The target is a SWIM-type domain-containing protein: MDNQEQNPSGTELEAKLEQLNRFTRRTLTQEEVFLFDVRLCDNEIDRDGERFSLEALEQLKALFVGKTGIFDHDPKGENQTARIYAAELVQEPERVTSAGEVYTFLKGHAYMVRTDANRDLIREIDGGIKKEVSISCAAVSQTCSVCGSDRRKNPCAHRVGQLYGEKRCHVVLSDVTDAYEWSFVAVPAQREAGVTKQFGMETDGERRCKQLEQQLQNRNALLNRVENSLRQEIVRLRFLVEGSAAQDAVSAAVERMSLEELLGFQETLRTKQKHLCQAQLRTPEPQEQNGAFRMG

The starting design is a 75-residue minibinder: MVDLPALVARHERYAREALRRYAAEHDDDDDDDPRGLVIHKRLRADDGTEFKLKVFAYADDDGEIRLEVEIRVYD

Predicted structure:
Amino acid sequence: MDNQEQNPSGTELEAKLEQLNRFTRRTLTQEEVFLFDVRLCDNEIDRDGERFSLEALEQLKALFVGKTGIFDHDPKGENQTARIYAAELVQEPERVTSAGEVYTFLKGHAYMVRTDANRDLIREIDGGIKKEVSISCAAVSQTCSVCGSDRRKNPCAHRVGQLYGEKRCHVVLSDVTDAYEWSFVAVPAQREAGVTKQFGMETDGERRCKQLEQQLQNRNALLNRVENSLRQEIVRLRFLVEGSAAQDAVSAAVERMSLEELLGFQETLRTKQKHLCQAQLRTPEPQEQNGAFRMG
Amino acid sequence: MVDLPALVARHERYAREALRRYAAEHDDDDDDDPRGLVIHKRLRADDGTEFKLKVFAYADDDGEIRLEVEIRVYD
Repeated sequence: MDNQEQNPSGTELEAKLEQLNRFTRRTLTQEEVFLFDVRLCDNEIDRDGERFSLEALEQLKALFVGKTGIFDHDPKGENQTARIYAAELVQEPERVTSAGEVYTFLKGHAYMVRTDANRDLIREIDGGIKKEVSISCAAVSQTCSVCGSDRRKNPCAHRVGQLYGEKRCHVVLSDVTDAYEWSFVAVPAQREAGVTKQFGMETDGERRCKQLEQQLQNRNALLNRVENSLRQEIVRLRFLVEGSAAQDAVSAAVERMSLEELLGFQETLRTKQKHLCQAQLRTPEPQEQNGAFRMG
Repeated sequence: MVDLPALVARHERYAREALRRYAAEHDDDDDDDPRGLVIHKRLRADDGTEFKLKVFAYADDDGEIRLEVEIRVYD
């Protein structure tokens, strides 16, 4: 596949530069920018059983013009941004989605200002390594594909993924009111969807239990990562506030604490840290009040 | 590596701001239903695990914005 911006004509390039320069403080030249296209989203049913309506795609087309793209995984990504300067819907008339619609996707036309800091990113995008994007947007309506009921305001009994007649139930997102950001994602590993359907061996209840167990396991894994980060911060903060005495015992105790205990200990240490900072005012004052509980 | 706590916090702030803008643009004096919106973000970790972050934002009876956060993970 050729690169996303295949040698536009001089007039075509001038039009693109004019469009993107609506968003810049000064007119940028062809040599100062890198132009590329991104597939922002489409009307296909995703892995969560949700899709955008065609009307939502039209709304997103307008909402994403001017929005910046960032890297979600790059701690230094604030210097590596792109901006959508124009957007269009593209239909593939010979392709039909799982919902029976003509496949339609939202194409964003994007630019980056070339800098020394983003040369490697530009090479990765130009080389096809960083080609997937993820969007963030706000939708008001989530309707059942079978009956049209809004799933938050008037929930129905239809279950996502179940067949009702010949139609598989899914969620239709509509009334999109805002777009927040878009981001490059890591190159996807091939998803091994490994689930082999076995005739008559698994009931709907058994399938739901498996799905819920997997969701619980994955949420627990995320919680464990958050807890470990919190434990590390608490150990560091305790050292700053109370010094190195008994540090091995404190580290061992922190490893055994529940999340509620960790949050309480963190608040205690933050309160002590605040009092130590106040001591630099050279005024002998009564002790400050202890900190309150915070919800985690 | 994705910093999930920071990503979640950023989307929580976005959800509050989006609901405030939506409420300011829509007078709901004639509506019985509380206004709410859902923020959607798909993520992929370094090991290829897919996540979907959903943040539901709505106003409670006191007019305070409440958030309900859901993270779904796919194999």

The site centers on a target strand running from Ser134 to Val140, which pairs with the binder's first strand. On one side, the binder's helix lies over target Tyr180 and Glu181. On the other, its sheet faces a charged patch around target Asp46, Arg47, Asp48 and Glu50. Every structure and binding effect described here comes from computation rather than experiment.

## Candidate 1: Ile39→Val

Binder Ile39, in the first strand, rests against target Ala138. Would Ile39→Val make the binder better?

Result: Probably, yes; predicted binding improves, and this becomes the working design. Val39 keeps the contact and also meets target Tyr180 in a shifted pose. The smaller side chain may let the strand settle more comfortably.

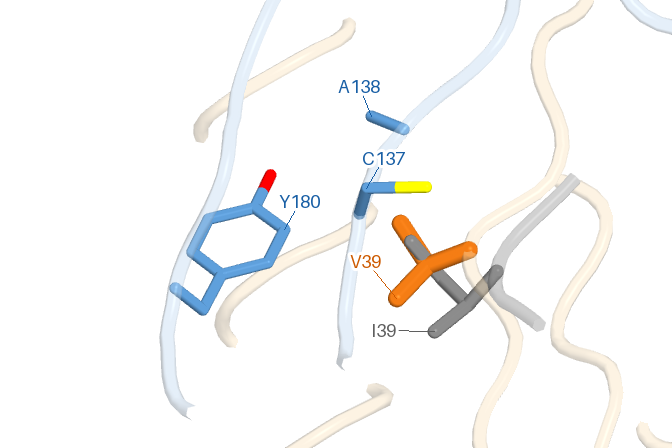
Ile39→Val beside target Ala138 and Tyr180, with the old side chain gray, the new one orange and target residues blue. Only one of the repeated predictions is pictured each time, with dashes for its possible hydrogen bonds; a bond that most other predictions lack is treated as absent in the text.

## Candidate 2: Met1→Ile

Met1, at the binder's tip, only grazes target Asp72. Is the Met1→Ile variant predicted to bind more strongly?

Result: No, it appears comparable, and Met1 stays. Ile1 brushes target His73, Val187 and Ala189, probably too lightly to matter.

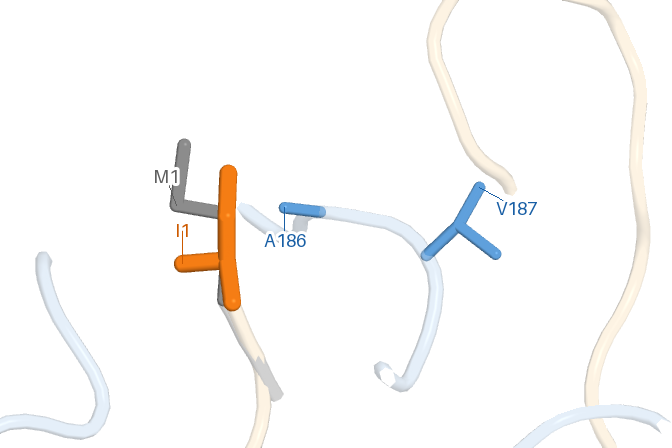
Met1→Ile near target Ala186 and Val187.

## Candidate 3: Gly36→Thr

Binder Gly36, in the first strand, hardly reaches target Val140. Would Gly36→Thr count as an affinity-maturing change?

Result: No, it erodes predicted affinity and is dropped. Thr36 hydrogen-bonds to target Arg152, but binder Tyr22 and Leu37 both leave target Val140. The polar contact may not repay that lost hydrophobic packing.

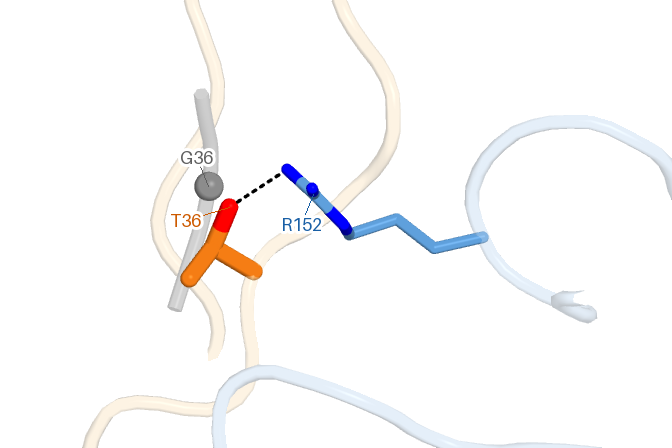
Gly36→Thr beside target Arg152.

## Candidate 4: Tyr14→Trp, Arg44→Met, Arg72→His

On the binder's helix, Tyr14 lies against target Tyr180 and Glu181. In its sheet, Arg44 touches target Val185, and Arg72 forms a salt bridge with target Asp48. Do Tyr14→Trp, Arg44→Met and Arg72→His do anything to binding at all?

Result: Not really; the set is predicted to be neutral and is not kept. Trp14 still meets target Tyr180 and Met44 target Val185, while His72 loses the salt bridge. A new bridge from binder Lys41 to target Glu181 may compensate.

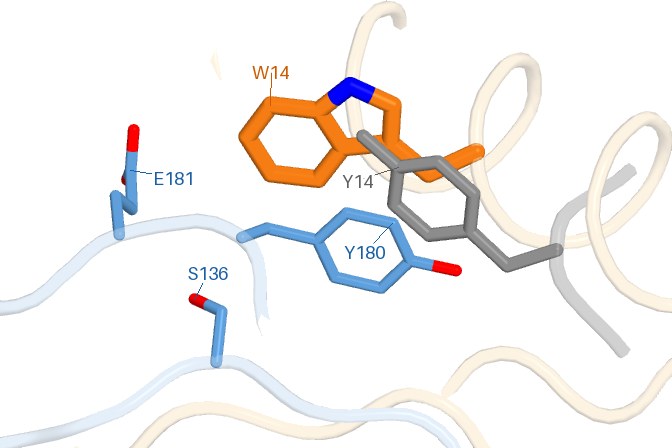
Tyr14→Trp with target Ser136, Tyr180 and Glu181.

## Candidate 5: Arg42→Pro, Leu43→Met, Glu50→Gly

In the binder's second strand, Arg42 bonds through its backbone to target Ser134, and Leu43 has no lasting partner. Third-strand Glu50 pairs with target Arg47. Are Arg42→Pro, Leu43→Met and Glu50→Gly together an upgrade or a downgrade?

Result: Neither; the prediction is a sideways move, so the working design stands. Met43 gains packing and a backbone bond with target Val133, while Pro42 and Gly50 give up the old polar links. Gains and losses plausibly cancel.

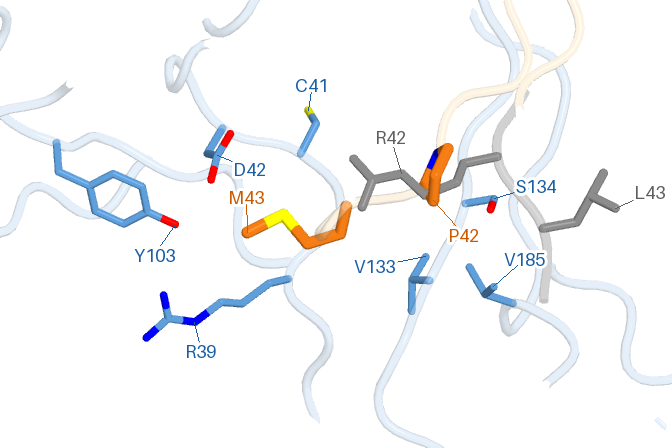
Leu43→Met and Arg42→Pro near target Cys41, Val133 and Ser134.

## Candidate 6: Glu12→Phe, Arg44→Lys, Lys52→Gln

Binder Glu12, on the helix, makes no stable contact, and Arg44 touches target Val185. Third-strand Lys52 forms salt bridges with target Asp46, Asp48 and Glu50. How would Glu12→Phe, Arg44→Lys and Lys52→Gln change the interaction?

Result: They are predicted to weaken it and are discarded. Phe12 reaches target Leu223 and Lys44 target Ala186, while Gln52 hydrogen-bonds to target Asp48. Losing a positive charge beside the acidic cluster is a likely cause, though no mutation is tested alone.

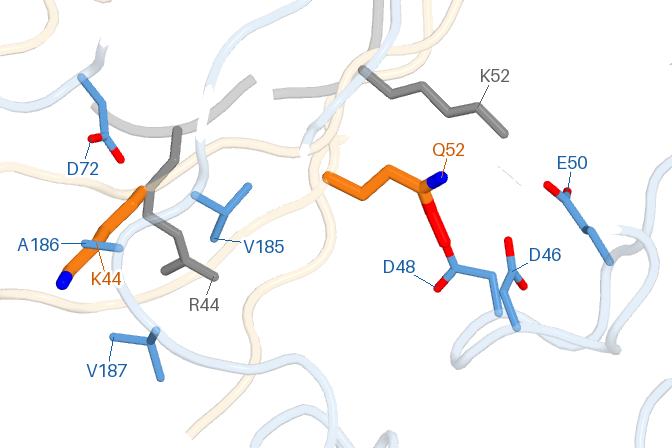
Arg44→Lys and Lys52→Gln with target Asp46, Asp48, Glu50 and Ala186.

## Candidate 7: Gly36→Met

With no side chain, binder Gly36 offers target Val140 very little. Would Gly36→Met make the binder better?

Result: Probably, yes; modelled binding improves, and Met36 joins the working design. It lies across target Ala138 and Val140, and the backbone bond to target Ala139 passes from binder Val38 to Leu37. A flexible, nonpolar chain seems to suit this surface better than short, polar threonine.

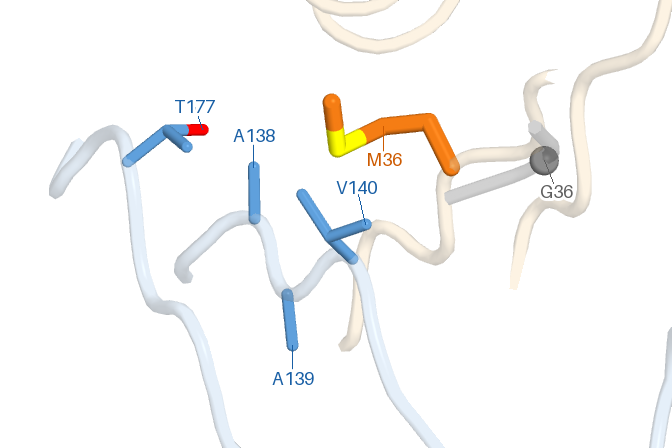
Gly36→Met beside target Ala138, Ala139 and Val140.

## Candidate 8: Tyr14→Arg

Binder Tyr14 leans on target Tyr180, makes a backbone hydrogen bond there, and also bonds to target Glu181. Is the Tyr14→Arg variant predicted to bind more strongly?

Result: No, it appears to bind far more weakly, so Tyr14 stays. The complex cannot be placed reliably, leaving no new contacts to interpret. The aromatic ring may be needed to seat the helix.

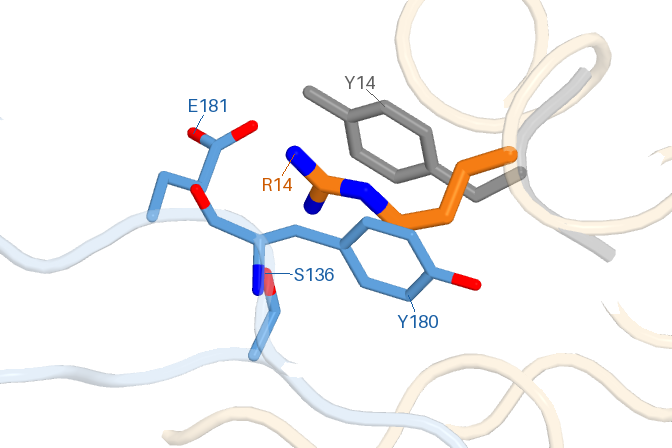
Tyr14→Arg overlaid on the earlier pose, near target Tyr180 and Glu181.

## Candidate 9: Tyr74→Phe

Binder Tyr74, in the fourth strand, sits against target Arg47 and Asp48 and hydrogen-bonds to the latter. Would Tyr74→Phe mature affinity?

Result: No, computed affinity falls sharply, and the candidate is dropped. Phe74 keeps the packing but lacks the hydroxyl for that bond. The pose also shifts, separating binder Tyr22 from target Val140 and binder Asp31 from target Lys153, so the cost may extend beyond the hydroxyl.

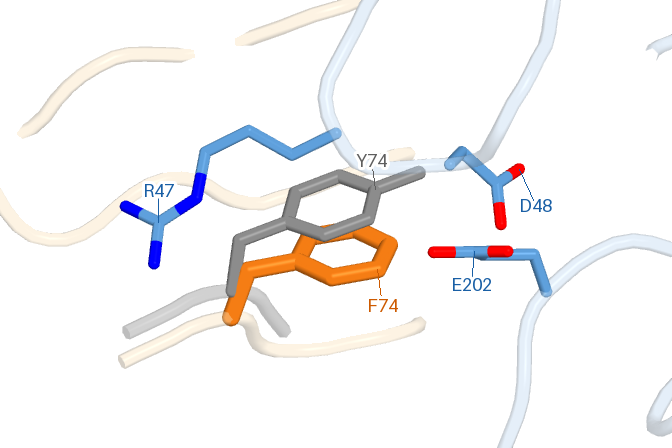
Tyr74→Phe beside target Arg47 and Asp48.

## Candidate 10: His40→Tyr

Binder His40, in the first strand, hydrogen-bonds to target Ser134 and nestles against Ile135, Ser136 and Glu181 there. Does His40→Tyr do anything to binding?

Result: Yes, it weakens predicted binding, and His40 stays. The binder adopts a different pose, with Tyr40 bonding to target Asp46 and Glu50. The larger ring may not fit where histidine sits.

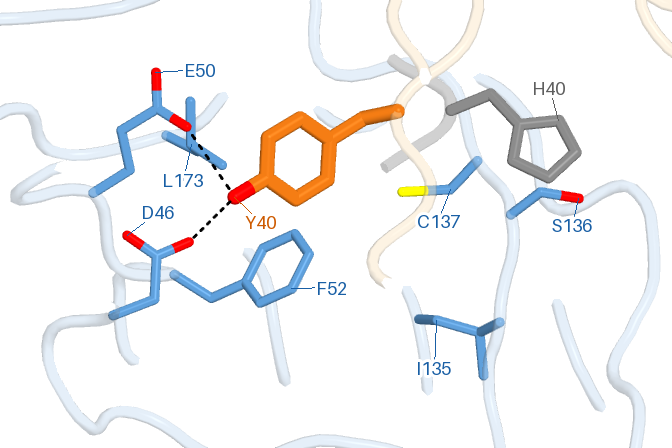
His40→Tyr with target Asp46, Glu50, Phe52 and Cys137.

## Candidate 11: Met36→Ile

Binder Met36 covers target Ala138 and Val140. For binding, is Met36→Ile an upgrade or a downgrade?

Result: A large predicted downgrade, so Met36 remains. In a different pose, Ile36 retains only target Val140. Isoleucine, like threonine, branches close to the backbone, suggesting that reach and shape matter here as well as hydrophobicity.

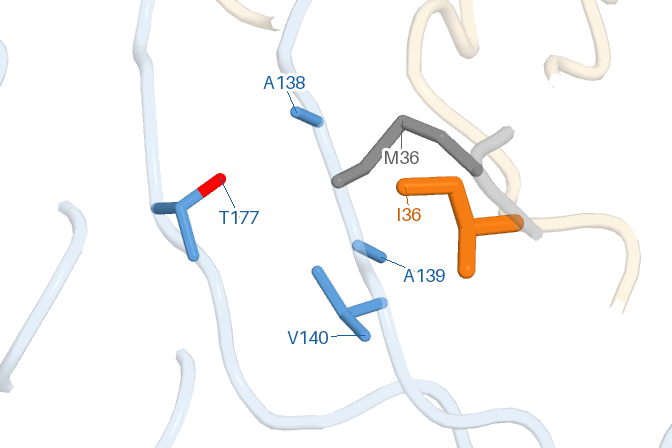
Met36→Ile near target Ala138 and Val140.

## Candidate 12: Asp46→Tyr

The binder's own Asp46 sits in a loop without a regular target partner. How would Asp46→Tyr change the interaction?

Result: It is expected to weaken it greatly and is not kept. Tyr46 finds target His73, Ala186 and Pro188, but the binder docks differently. These contacts may come at the expense of a better overall arrangement.

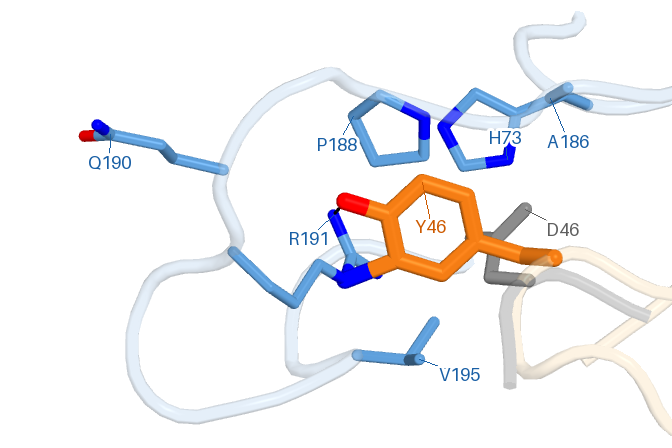
Asp46→Tyr with target His73, Ala186 and Pro188.

## Candidate 13: Asp32→Tyr

Binder Asp32, in the loop before the first strand, has no persistent target contact. Would Asp32→Tyr make the binder better?

Result: Probably not; it looks far worse in the prediction and is dropped. Tyr32 just skims target Lys153, while binder Asp31 loses its salt bridge to that lysine and Met36 leaves target Ala138. The loop may help position its neighbors.

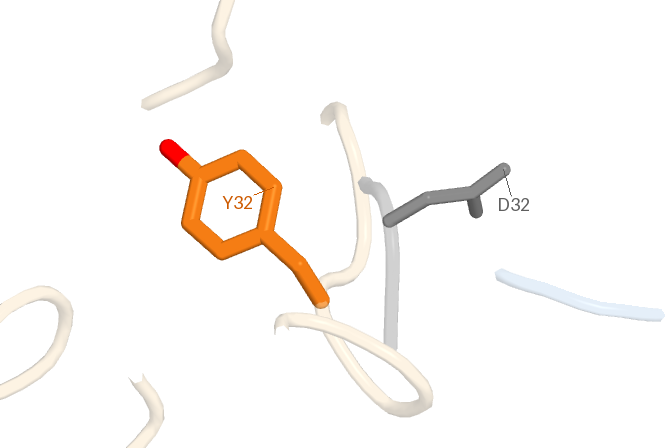
Asp32→Tyr, with no target residue close enough to be drawn.

## Candidate 14: Asp3→Asn, Arg21→Tyr, Phe51→Tyr

Asp3, near the binder's tip, has no steady partner. Helix residue Arg21 forms a salt bridge with target Asp178, and third-strand Phe51 touches target Leu222. Are Asp3→Asn, Arg21→Tyr and Phe51→Tyr predicted to strengthen binding?

Result: No, binding appears far weaker, and the set is discarded. Removing the Arg21 salt bridge is one plausible cause, but with three mutations and no trustworthy pose, the blame cannot be assigned.

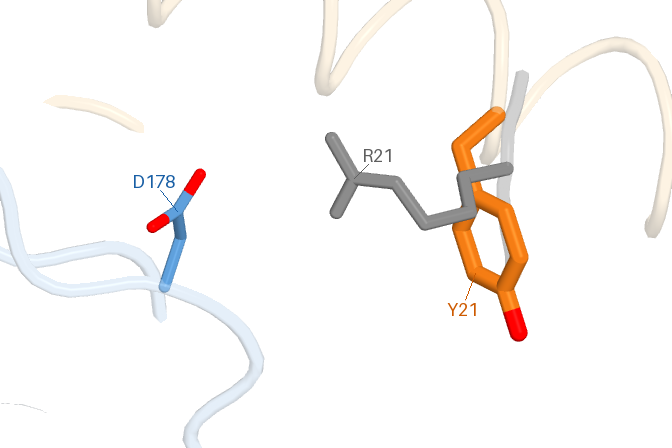
Arg21→Tyr beside target Asp178.

## Candidate 15: Lys41→Arg

Binder Lys41, between the first two strands, pairs with target Asp46 and touches target Phe52, while its backbone bonds to target Ser134 and Ile135. Would Lys41→Arg be an affinity-maturing change?

Result: No, it severely erodes predicted affinity and is left behind. Arg41 pairs with target Glu181 in a different pose, without the backbone bond to target Ile135. The charge is unchanged, but its broader head group may favor a different partner.

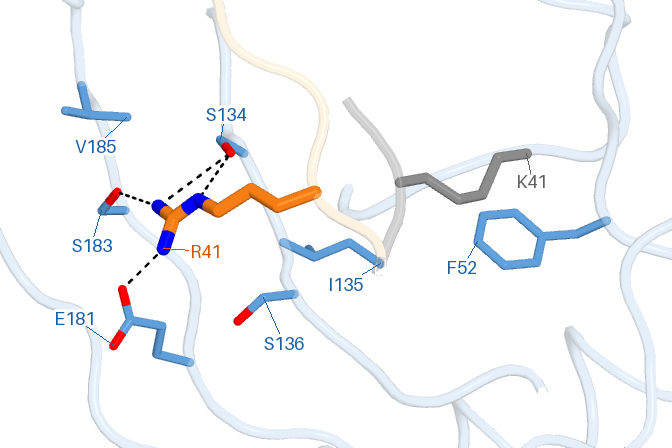
Lys41→Arg with target Ser134, Ile135, Glu181 and Ser183.

## Candidate 16: Lys41→His, Arg44→Tyr, Tyr74→Phe

Binder Lys41 links to target Asp46 and Ile135, Arg44 lies against target Val185 and Ala186, and Tyr74 bonds to target Asp48. Do Lys41→His, Arg44→Tyr and Tyr74→Phe affect binding at all?

Result: Yes, they strengthen predicted binding, and all three enter the working design. His41 keeps the backbone bond with target Ile135 and packs against it. Tyr44 covers target Val185 and Val187, a plausible home for an aromatic ring, and Phe74 stays on target Arg47 and Asp48.

No single mutation can take the credit. Tyr74→Phe fares very badly alone, so its effect is either offset or altered here; the contacts do not reveal which.

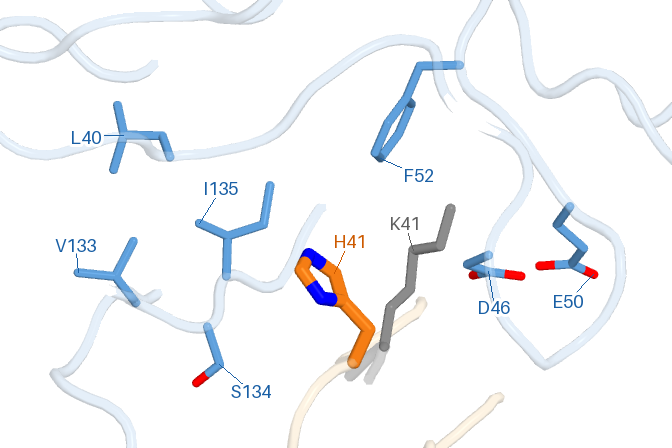
Lys41→His near target Asp46, Phe52 and Ile135.

## Candidate 17: Tyr14→Arg, Tyr44→Asp, Phe74→Tyr

Binder Tyr14 meets target Tyr180 and Glu181, Tyr44 covers target Val185 and Val187, and Phe74 rests on target Arg47 and Asp48. Are Tyr14→Arg, Tyr44→Asp and Phe74→Tyr an upgrade or a downgrade?

Result: A predicted downgrade, so the working design stands. Arg14 forms a salt bridge with target Glu181 and Tyr74 regains its bond to target Asp48, but Asp44 loses hold of the target. Giving up aromatic packing at positions 14 and 44 may outweigh the polar gains.

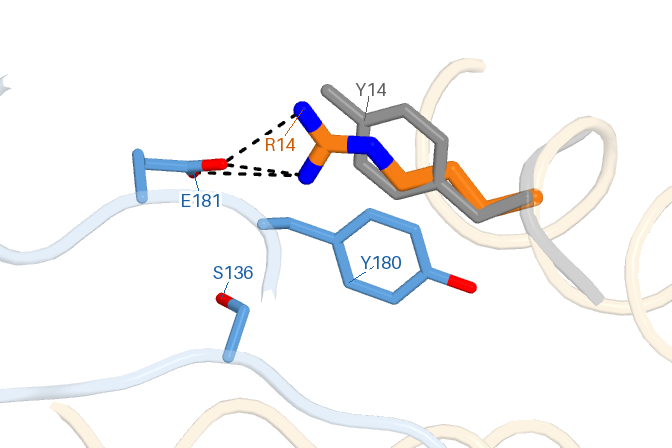
Tyr14→Arg with target Ser136, Tyr180 and Glu181.

## What the target wants

The best design is candidate 16, which carries Gly36→Met, Ile39→Val, Lys41→His, Arg44→Tyr and Tyr74→Phe. It is predicted to bind far better than the start, with a confidently modelled interface.

Its sequence is: MVDLPALVARHERYAREALRRYAAEHDDDDDDDPRMLVVHHRLYADDGTEFKLKVFAYADDDGEIRLEVEIRVFD

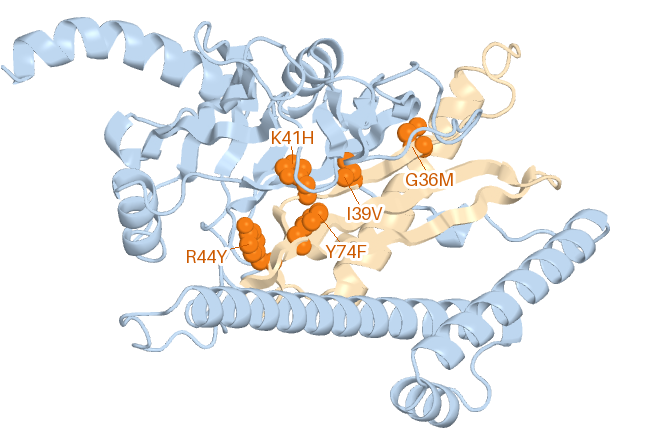
The final complex, with the target pale blue, the binder pale orange and the mutated side chains as orange spheres.

The predictions favor a binder that pairs its backbone with the target's strand, here through binder positions 37, 39 and 41 against target Ala139, Cys137 and Ile135. Along that edge, they prefer a long, unbranched nonpolar side chain at 36, compact valine at 39 and histidine at 40. Histidine at 41 and tyrosine at 44 do well as part of a combination.

On one flank, the models favor an aromatic ring at binder position 14 against target Tyr180, with binder Arg21 meeting target Asp178. On the other, binder Lys52, Lys54 and Arg72 complement the acidic patch around target Asp48, though the evidence for these charges comes only from contacts and combined mutations.

The predictions argue against threonine or isoleucine at binder position 36, arginine at 14 or 41, tyrosine at 32, 40 or 46, and phenylalanine at 74 on its own. Several of these make attractive new contacts while disturbing existing ones, so the favored mutations are those that add packing while keeping the strand paired and both flanks engaged.